Scientist: The target is the RNA polymerase sigma-D factor from Anatilimnocola, possibly just one domain of it. The site is a mostly helical surface with an adjoining loop, and the binder is an 83-residue minibinder.

Target sequence: MTSSRLTSDQLVFANQGLVRAIARGIHRSLPPFMELDDLISYGQLGLMQAAQDFDADRGVQFSTFAYHRIRGAILDGTQQMAFFRRFTPSRQQYERMANDTLATNAADSAGENSSATSDQASWLQDSSAQLAVVFLLSHSAEDGRESPHLEDTAARAPIQGLLDDELKDKLHALIAELPEEARSLLQGAYFEGLTLKEAGERLGISKAWASRLHARALGQLARGLRRMQVADE

Starting binder: DEDELVEKLVDILSSKLDPDEAQDVAEKILEETKELKKKKNNKEDLAKALLEIQMYIFDYAGSPRAFLTAIKILQIIIKIALS

In silico complex, binder last:
Amino acid sequence: MTSSRLTSDQLVFANQGLVRAIARGIHRSLPPFMELDDLISYGQLGLMQAAQDFDADRGVQFSTFAYHRIRGAILDGTQQMAFFRRFTPSRQQYERMANDTLATNAADSAGENSSATSDQASWLQDSSAQLAVVFLLSHSAEDGRESPHLEDTAARAPIQGLLDDELKDKLHALIAELPEEARSLLQGAYFEGLTLKEAGERLGISKAWASRLHARALGQLARGLRRMQVADE
Amino acid sequence: DEDELVEKLVDILSSKLDPDEAQDVAEKILEETKELKKKKNNKEDLAKALLEIQMYIFDYAGSPRAFLTAIKILQIIIKIALS
């Protein structure tokens, strides 16, 4: 006759496979920044809590009782990871500037109401190229702000830093070709942490004018990058 | 050809995802991009949909070069889908 009552430590040890199975099942549909090992860690916390709360006298198998606790803990962890991701400087800046760029582009097109004569594919291609530049500027600014002080975050992308340096040098060269007003706007908005409104105020221009200057500058940078990328074919 | 574009997206994504996950994500990007033509009468809706796709690529690309390559592929898919 074997005892049916296990300690919490024994229940945790015996159910590691359940944690991994649930975590792997959830992981299949998640973005890549949500690492499987992190999901397993959240699941282990859920398993530990289930093991502490489990009442063997209720006639339910531990694995059945623990399943929802483990799955719930993993899903809560994914929400925390997604929340934390939204507040990284490069992602926040990309989303903010991308929104402004697309809103400016959409307003210019809608104001003319010429959708029958406009090339939708060309509009989308030009807009996506501008957003690629927003991405590069946002990551260049993050690398610049991080390099002097933030080596402890380098685990995020240490190998990619070398490739970023090449792109960063090319981007800075293209920025140097911009008119002074556009260069100053980008410097304030991307490298000094200003909003477009604040960077525009420094230049004595309105928010609406700053947004248009920003979109035009992005277009010029996009054309410059395309020339370099076409040469790399 | 769409199959070749999906393969290129899978290659980009495979540095962070296993092959089945990378395939699913690449096909989702293709699907969402092809849906853009259903919104062609409203630039505000197009802008929202394009941002959603670009944030999706942002979250799945593991490096600046991977992001740029995915954007090149996105631009080709747009050209094919709306031609």

Colleague: The structures and binding changes all come from computation, with nothing measured. Each trial makes two binder substitutions in the parent, the best design so far, so their effects are hard to separate.

Scientist: Do P64->R and L68->V, in helix 4, hurt or help binding?

Colleague: The prediction is that they hurt badly. P64 rests on target F135, whereas arginine finds no steady partner. L68 covers target L136 and L167, but the shorter valine meets Q229 instead. The binder shifts, perhaps for want of those hydrophobic contacts.

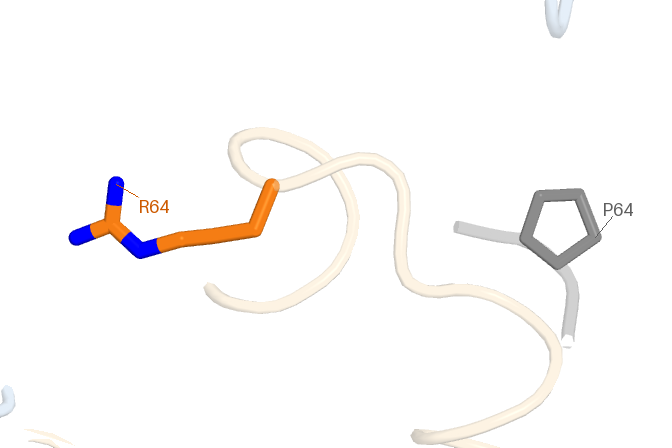
P64->R, with the old binder overlaid on the new pose and no target residue near enough to draw; close-ups show old side chains gray, new ones orange and target residues blue. Each close-up shows one of several predicted models, with close polar atoms joined by dashes; the text follows the consensus of the predictions, so the two can differ.

Scientist: Does the variant with L46->Y and L68->F gain or lose affinity?

Colleague: It loses much of its predicted affinity. Position 46, in helix 3, keeps target L124, but F68 trades target L136 and L167 for L225 and Q229 as the binder moves. Leucine may fit here better than smaller or larger side chains.

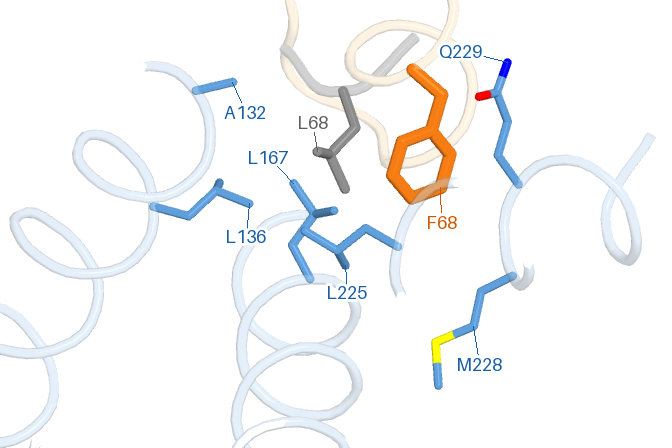
L68->F with target L136, L167, L225 and Q229.

Scientist: Is binding gained or reduced with D59->E and loop substitution S63->F?

Colleague: Sharply reduced, in the model. E59 keeps the salt bridge to target R91 and adds R85. Position 63 leaves target Q160 for A132, F135 and L136. These additions may cost contacts elsewhere: the binder repositions, and its L50 loses target S127.

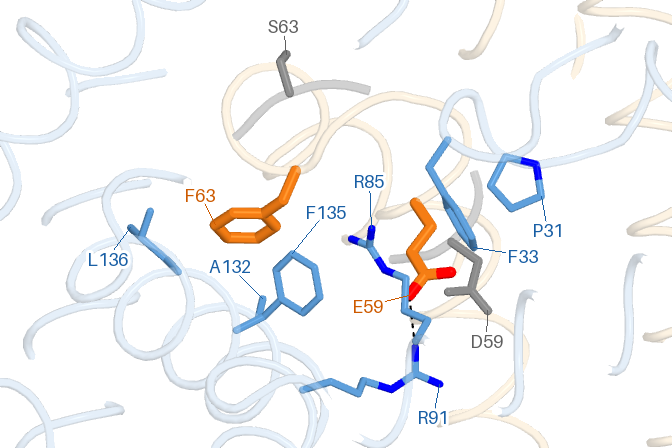
D59->E and S63->F with target R85, R91, A132, F135 and L136.

Scientist: Do Q54->W and M55->I, in helix 3, help or hurt?

Colleague: They're predicted to hurt greatly. Q54 hydrogen-bonds to the backbone of target S128, while tryptophan lies against A132 and F135 in a shifted pose. Branched I55 keeps target Y94 and adds F135, but loses methionine's reach to R91 and E95.

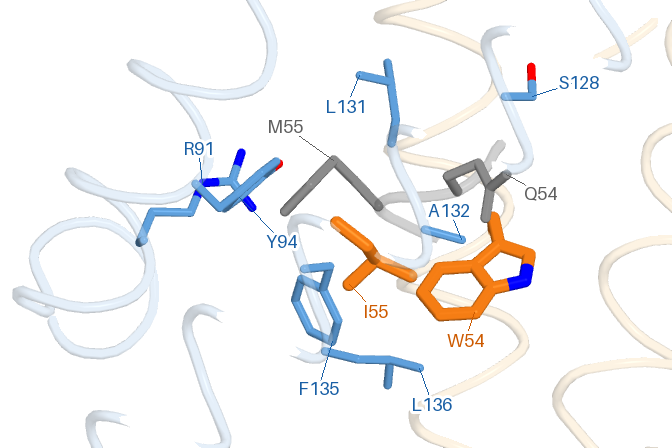
Q54->W and M55->I with target R91, Y94, S128, A132 and F135.

Scientist: What happens to affinity with F67->R and K79->E, in helix 4?

Colleague: Predicted affinity falls steeply, and no reliable pose emerges. In the parent, F67 nestles against target Y94 and F135, while K79 only grazes Q125. Putting a charge among those rings is the likelier problem.

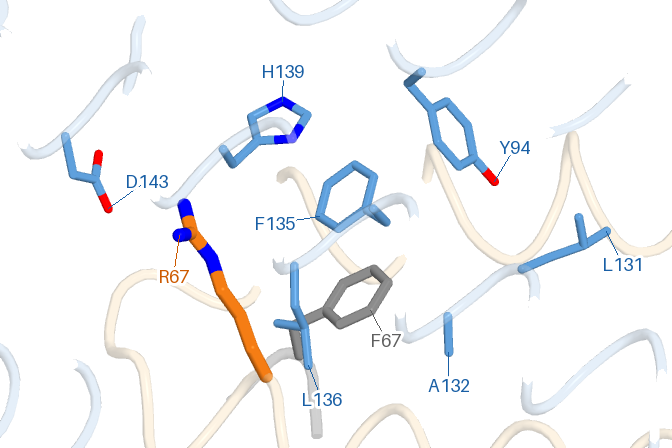
F67->R with target Y94, L131 and F135.

Scientist: Is binding gained or reduced with K43->R in helix 3 and L82->M in helix 4?

Colleague: Gained, by the prediction, so this becomes the parent. R43 keeps lysine's contacts with target A106 and W123 and adds a hydrogen bond to Q120, plausibly through its broader guanidinium tip. Flexible M82 retains target Q120 and A121 and also reaches L124.

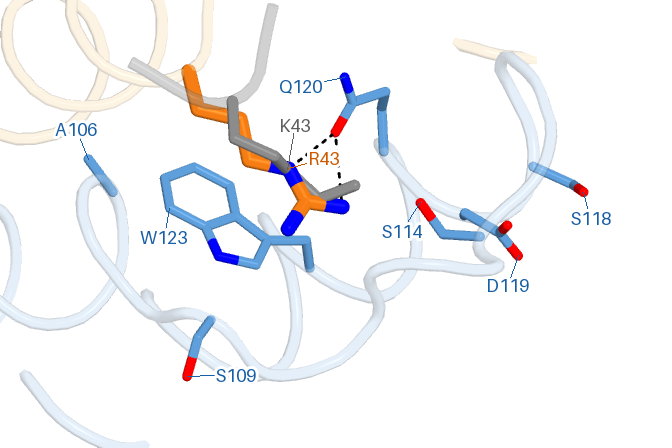
K43->R with target A106, Q120 and W123.

Scientist: On that parent, do M55->N and P64->L hurt or help?

Colleague: They hurt modelled binding. N55 hydrogen-bonds to target Y94 but gives up methionine's packing along R91, Y94 and E95. L64 keeps target F135 and adds L136, yet leaves loop residues G161 and L163, which compact proline may fit better.

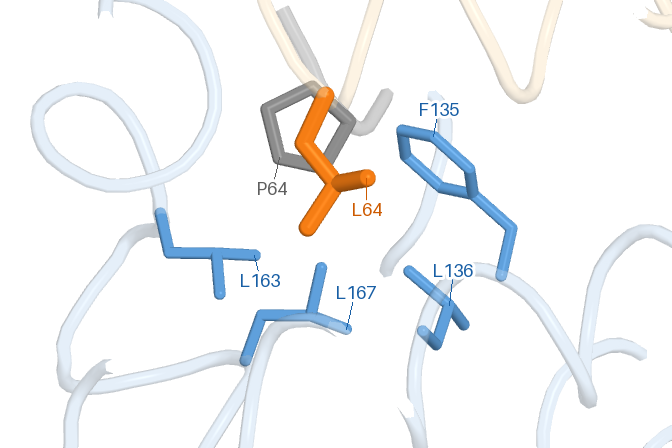
P64->L with target F135, L136, L163 and L167, the old binder overlaid on the new pose.

Scientist: Does affinity rise or fall with A47->L in helix 3 and A61->W in the loop?

Colleague: It's expected to fall a long way. L47 extends from target L102 to W123 and L124, but binder R43 loses target A106 and Q120, suggesting crowding. A61 only brushes target I159, and tryptophan settles on nothing.

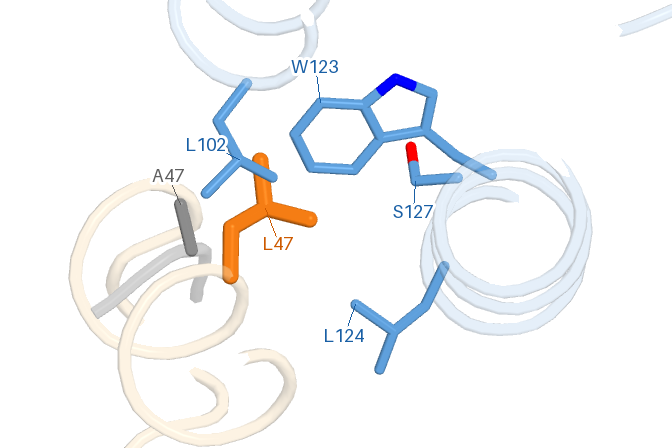
A47->L with target L102, W123 and L124.

Scientist: Is binding gained or reduced with L36->Y in helix 2 and L51->E in helix 3?

Colleague: Greatly reduced, as computed. Y36 firms up a faint contact with target L124. L51 lightly touches target A98, N99 and L102, whereas glutamate meets only N99. A carboxylate may be costly to shield from water there.

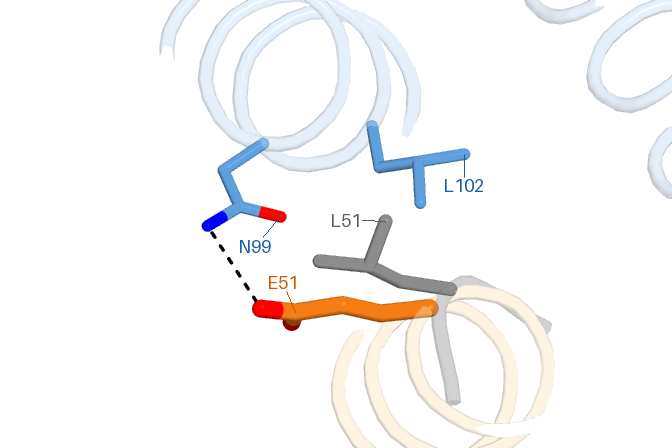
L51->E with target N99 and L102, the old binder overlaid on the new pose.

Scientist: Do L50->N and F58->L, in helix 3, help or hurt?

Colleague: They hurt predicted binding severely. N50 keeps target L124 and hydrogen-bonds to S128, but loses S127. L58 holds target Y94 and F135 without the ring's reach to R91, H139 and I159. One hydrogen bond probably can't repay that lost packing.

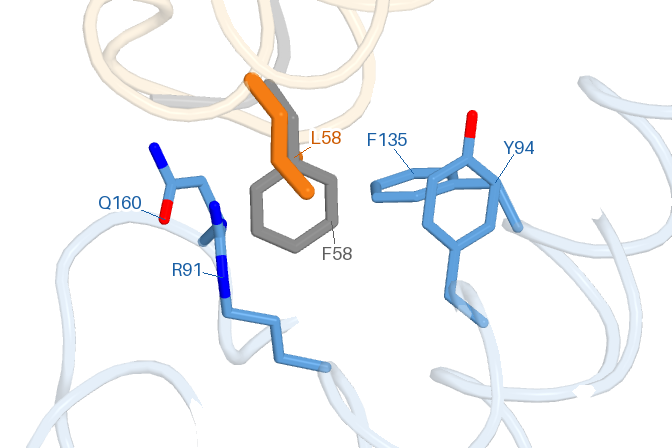
F58->L with target R91, Y94 and F135, the old binder overlaid on the new pose.

Scientist: Does the variant with Q54->H and, in helix 4, I71->V gain or lose affinity?

Colleague: It gains predicted affinity and becomes the parent. Histidine preserves glutamine's hydrogen bonds to target Y94 and S128 and its packing on L131. Smaller V71 eases away from target A132. The contacts don't clearly explain the gain, though histidine's rigid ring may position its polar groups well.

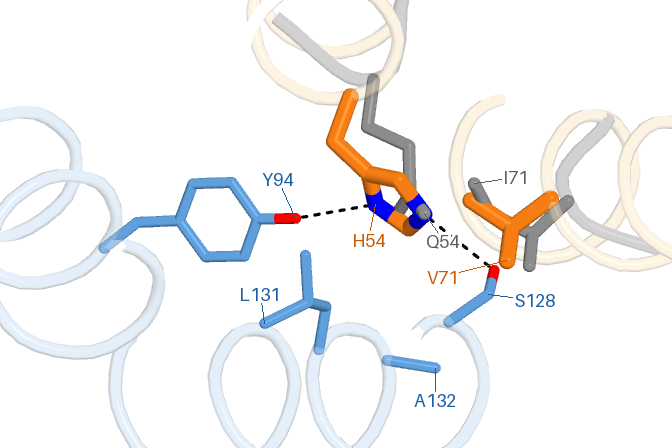
Q54->H and I71->V with target Y94, S128, L131 and A132.

Scientist: From there, is binding gained or reduced with A61->L and F67->L?

Colleague: The model has it much reduced. Position 61 has no lasting target contact either way. L67 keeps target F135 but loses Y94, so being hydrophobic may not suffice without phenylalanine's shape.

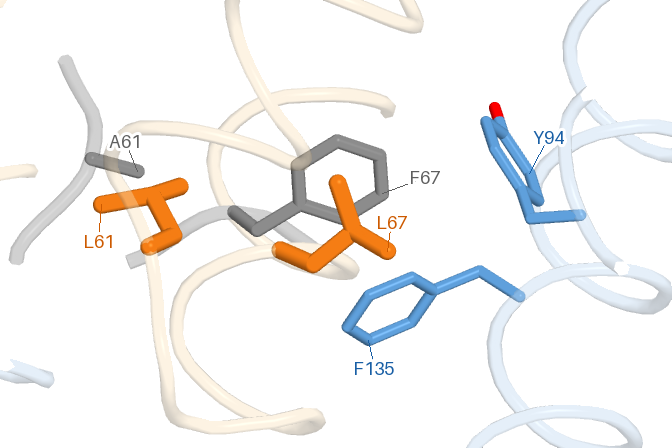
A61->L and F67->L with target Y94 and F135.

Scientist: Do K40->P in a loop and I78->F in helix 4 hurt or help?

Colleague: They're expected to hurt. K40's backbone hydrogen bond to target Q120 disappears with proline, which restricts the backbone and has no amide hydrogen. Binder R43 loses that partner too. I78 spans target A121, L124 and Q125, while phenylalanine keeps only L124.

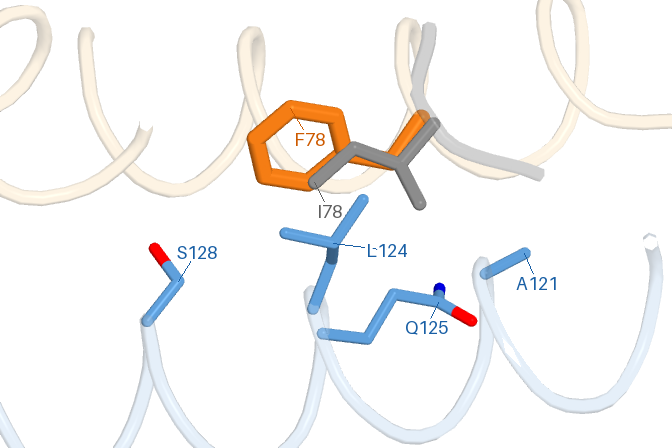
I78->F with target A121, L124 and Q125.

Scientist: Is affinity won or lost with L50->F and I78->M?

Colleague: A great deal is lost, in the prediction. F50 keeps target L102, L124 and S127 and adds S128, but neighboring binder H54 loses its hydrogen bond to target Y94, perhaps displaced by the ring. M78, like F78, misses target A121.

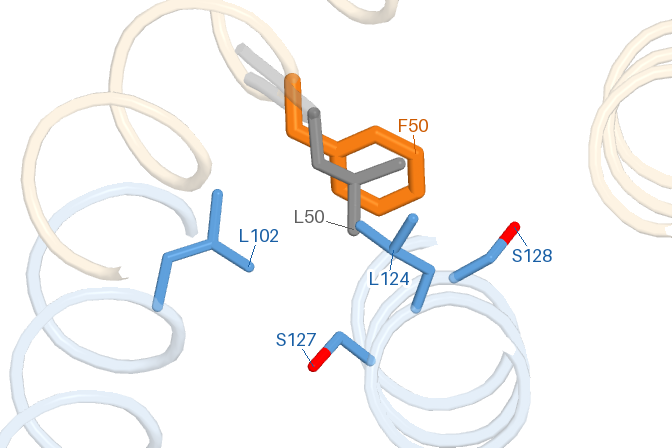
L50->F with target L102, L124, S127 and S128.

Scientist: Is binding gained or reduced with L36->V and, in helix 4, K72->L?

Colleague: Predicted binding is heavily reduced. V36 packs on target L124, which leucine only skims, and position 72 loses a marginal touch on target Q229. Such small changes don't explain the drop.

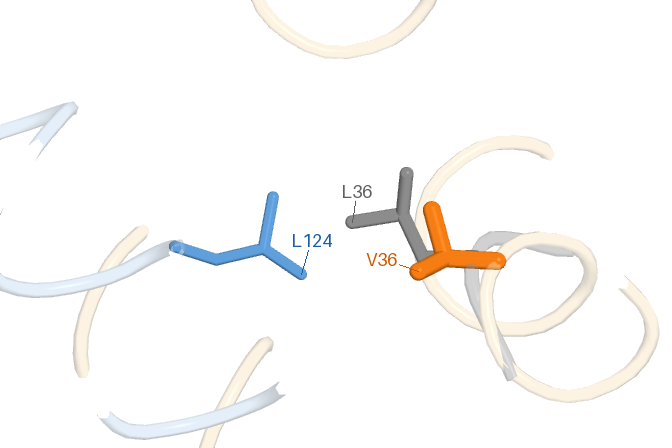
L36->V with target L124, the old binder overlaid on the new pose.

Scientist: Do E44->Y in helix 3 and F67->W help or hurt?

Colleague: They hurt considerably, in the model. Y44 settles on target A106, which glutamate hardly reaches. W67 keeps target Y94 and F135 and adds A132. The contacts leave the loss unexplained, though tryptophan could be too bulky.

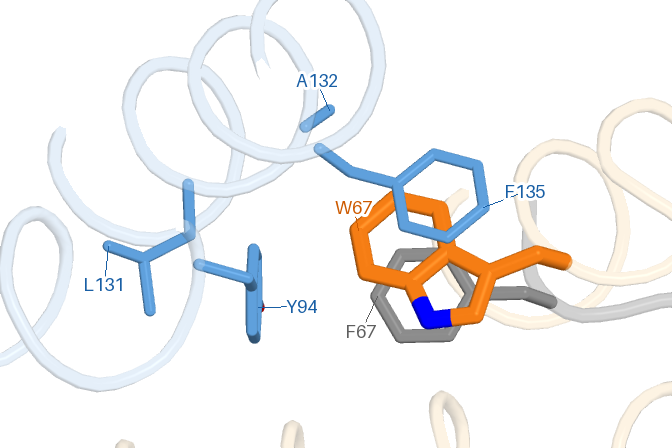
F67->W with target Y94, A132 and F135.

Scientist: Does the variant with R43->H and L46->R gain or lose affinity?

Colleague: It loses predicted affinity. Shorter H43 keeps target A106 and S109, but loses W123 and arginine's hydrogen bonds to S109 and Q120. R46 swaps target L124 for W123, and binder K40 lets go of target Q120. That polar network probably matters.

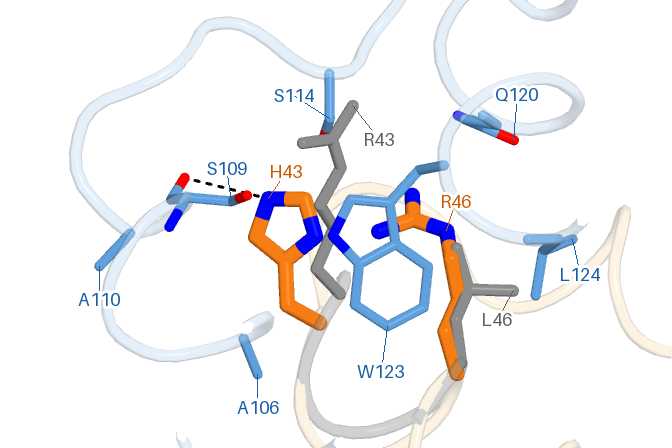
R43->H and L46->R with target S109, Q120, W123 and L124.

Scientist: Is binding gained or reduced with L50->Y and, in helix 4, Q75->Y?

Colleague: Strongly reduced, as modelled. Y50 loses target S127 and hydrogen-bonds to S128, while binder H54 and position 75 both lose their bonds to that serine. Y75 holds only target Q125. The rings seem to disrupt the arrangement around it.

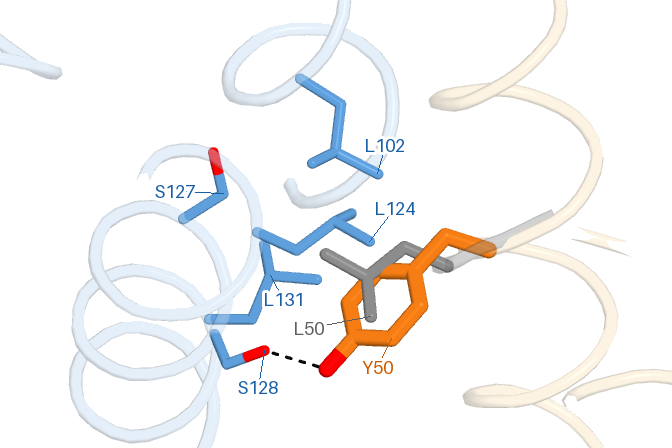
L50->Y with target L102, L124, S127 and S128.

Scientist: Which design is best overall?

Colleague: The one carrying K43->R, L82->M, Q54->H and I71->V. It's predicted to bind far better than the start, with a confidently modelled interface.

Final binder: DEDELVEKLVDILSSKLDPDEAQDVAEKILEETKELKKKKNNREDLAKALLEIHMYIFDYAGSPRAFLTAVKILQIIIKIAMS

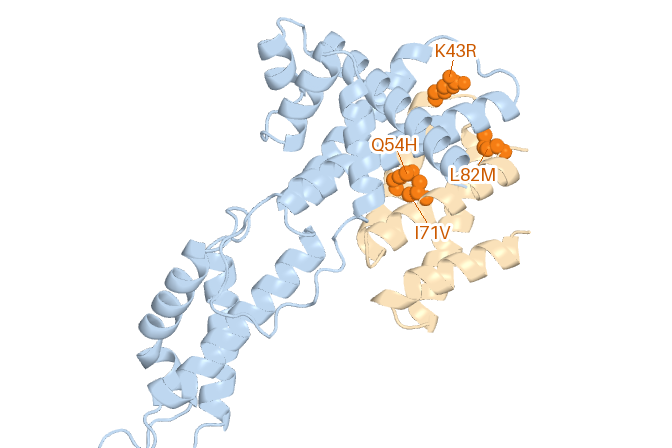
The final complex, with the target pale blue, the binder pale orange and side chains that differ from the start as orange spheres.

Scientist: So what does this target want from a binder?

Colleague: The predictions favor closely fitted hydrophobic side chains on helices 3 and 4, though paired substitutions make each preference an inference. Binder F58 and F67 meet target Y94 and F135, flanked by flexible M55, compact P64 and L68. Small A47 and leucines at binder positions 46, 50 and 51 cover the surface around target L102 and L124, with I78 and M82 by target A121.

They also favor well-placed polar groups: the binder's R43 and K40 backbone at target Q120, binder H54 at target Y94 and S128, binder Q75 at target S128, and binder D59 opposite target R91. They argue against charge at binder positions 51 and 67, proline at 40, and extra bulk at 47, 50, 61 and 67. Added contacts often accompany weaker predicted binding, especially when the binder shifts or existing hydrogen bonds break.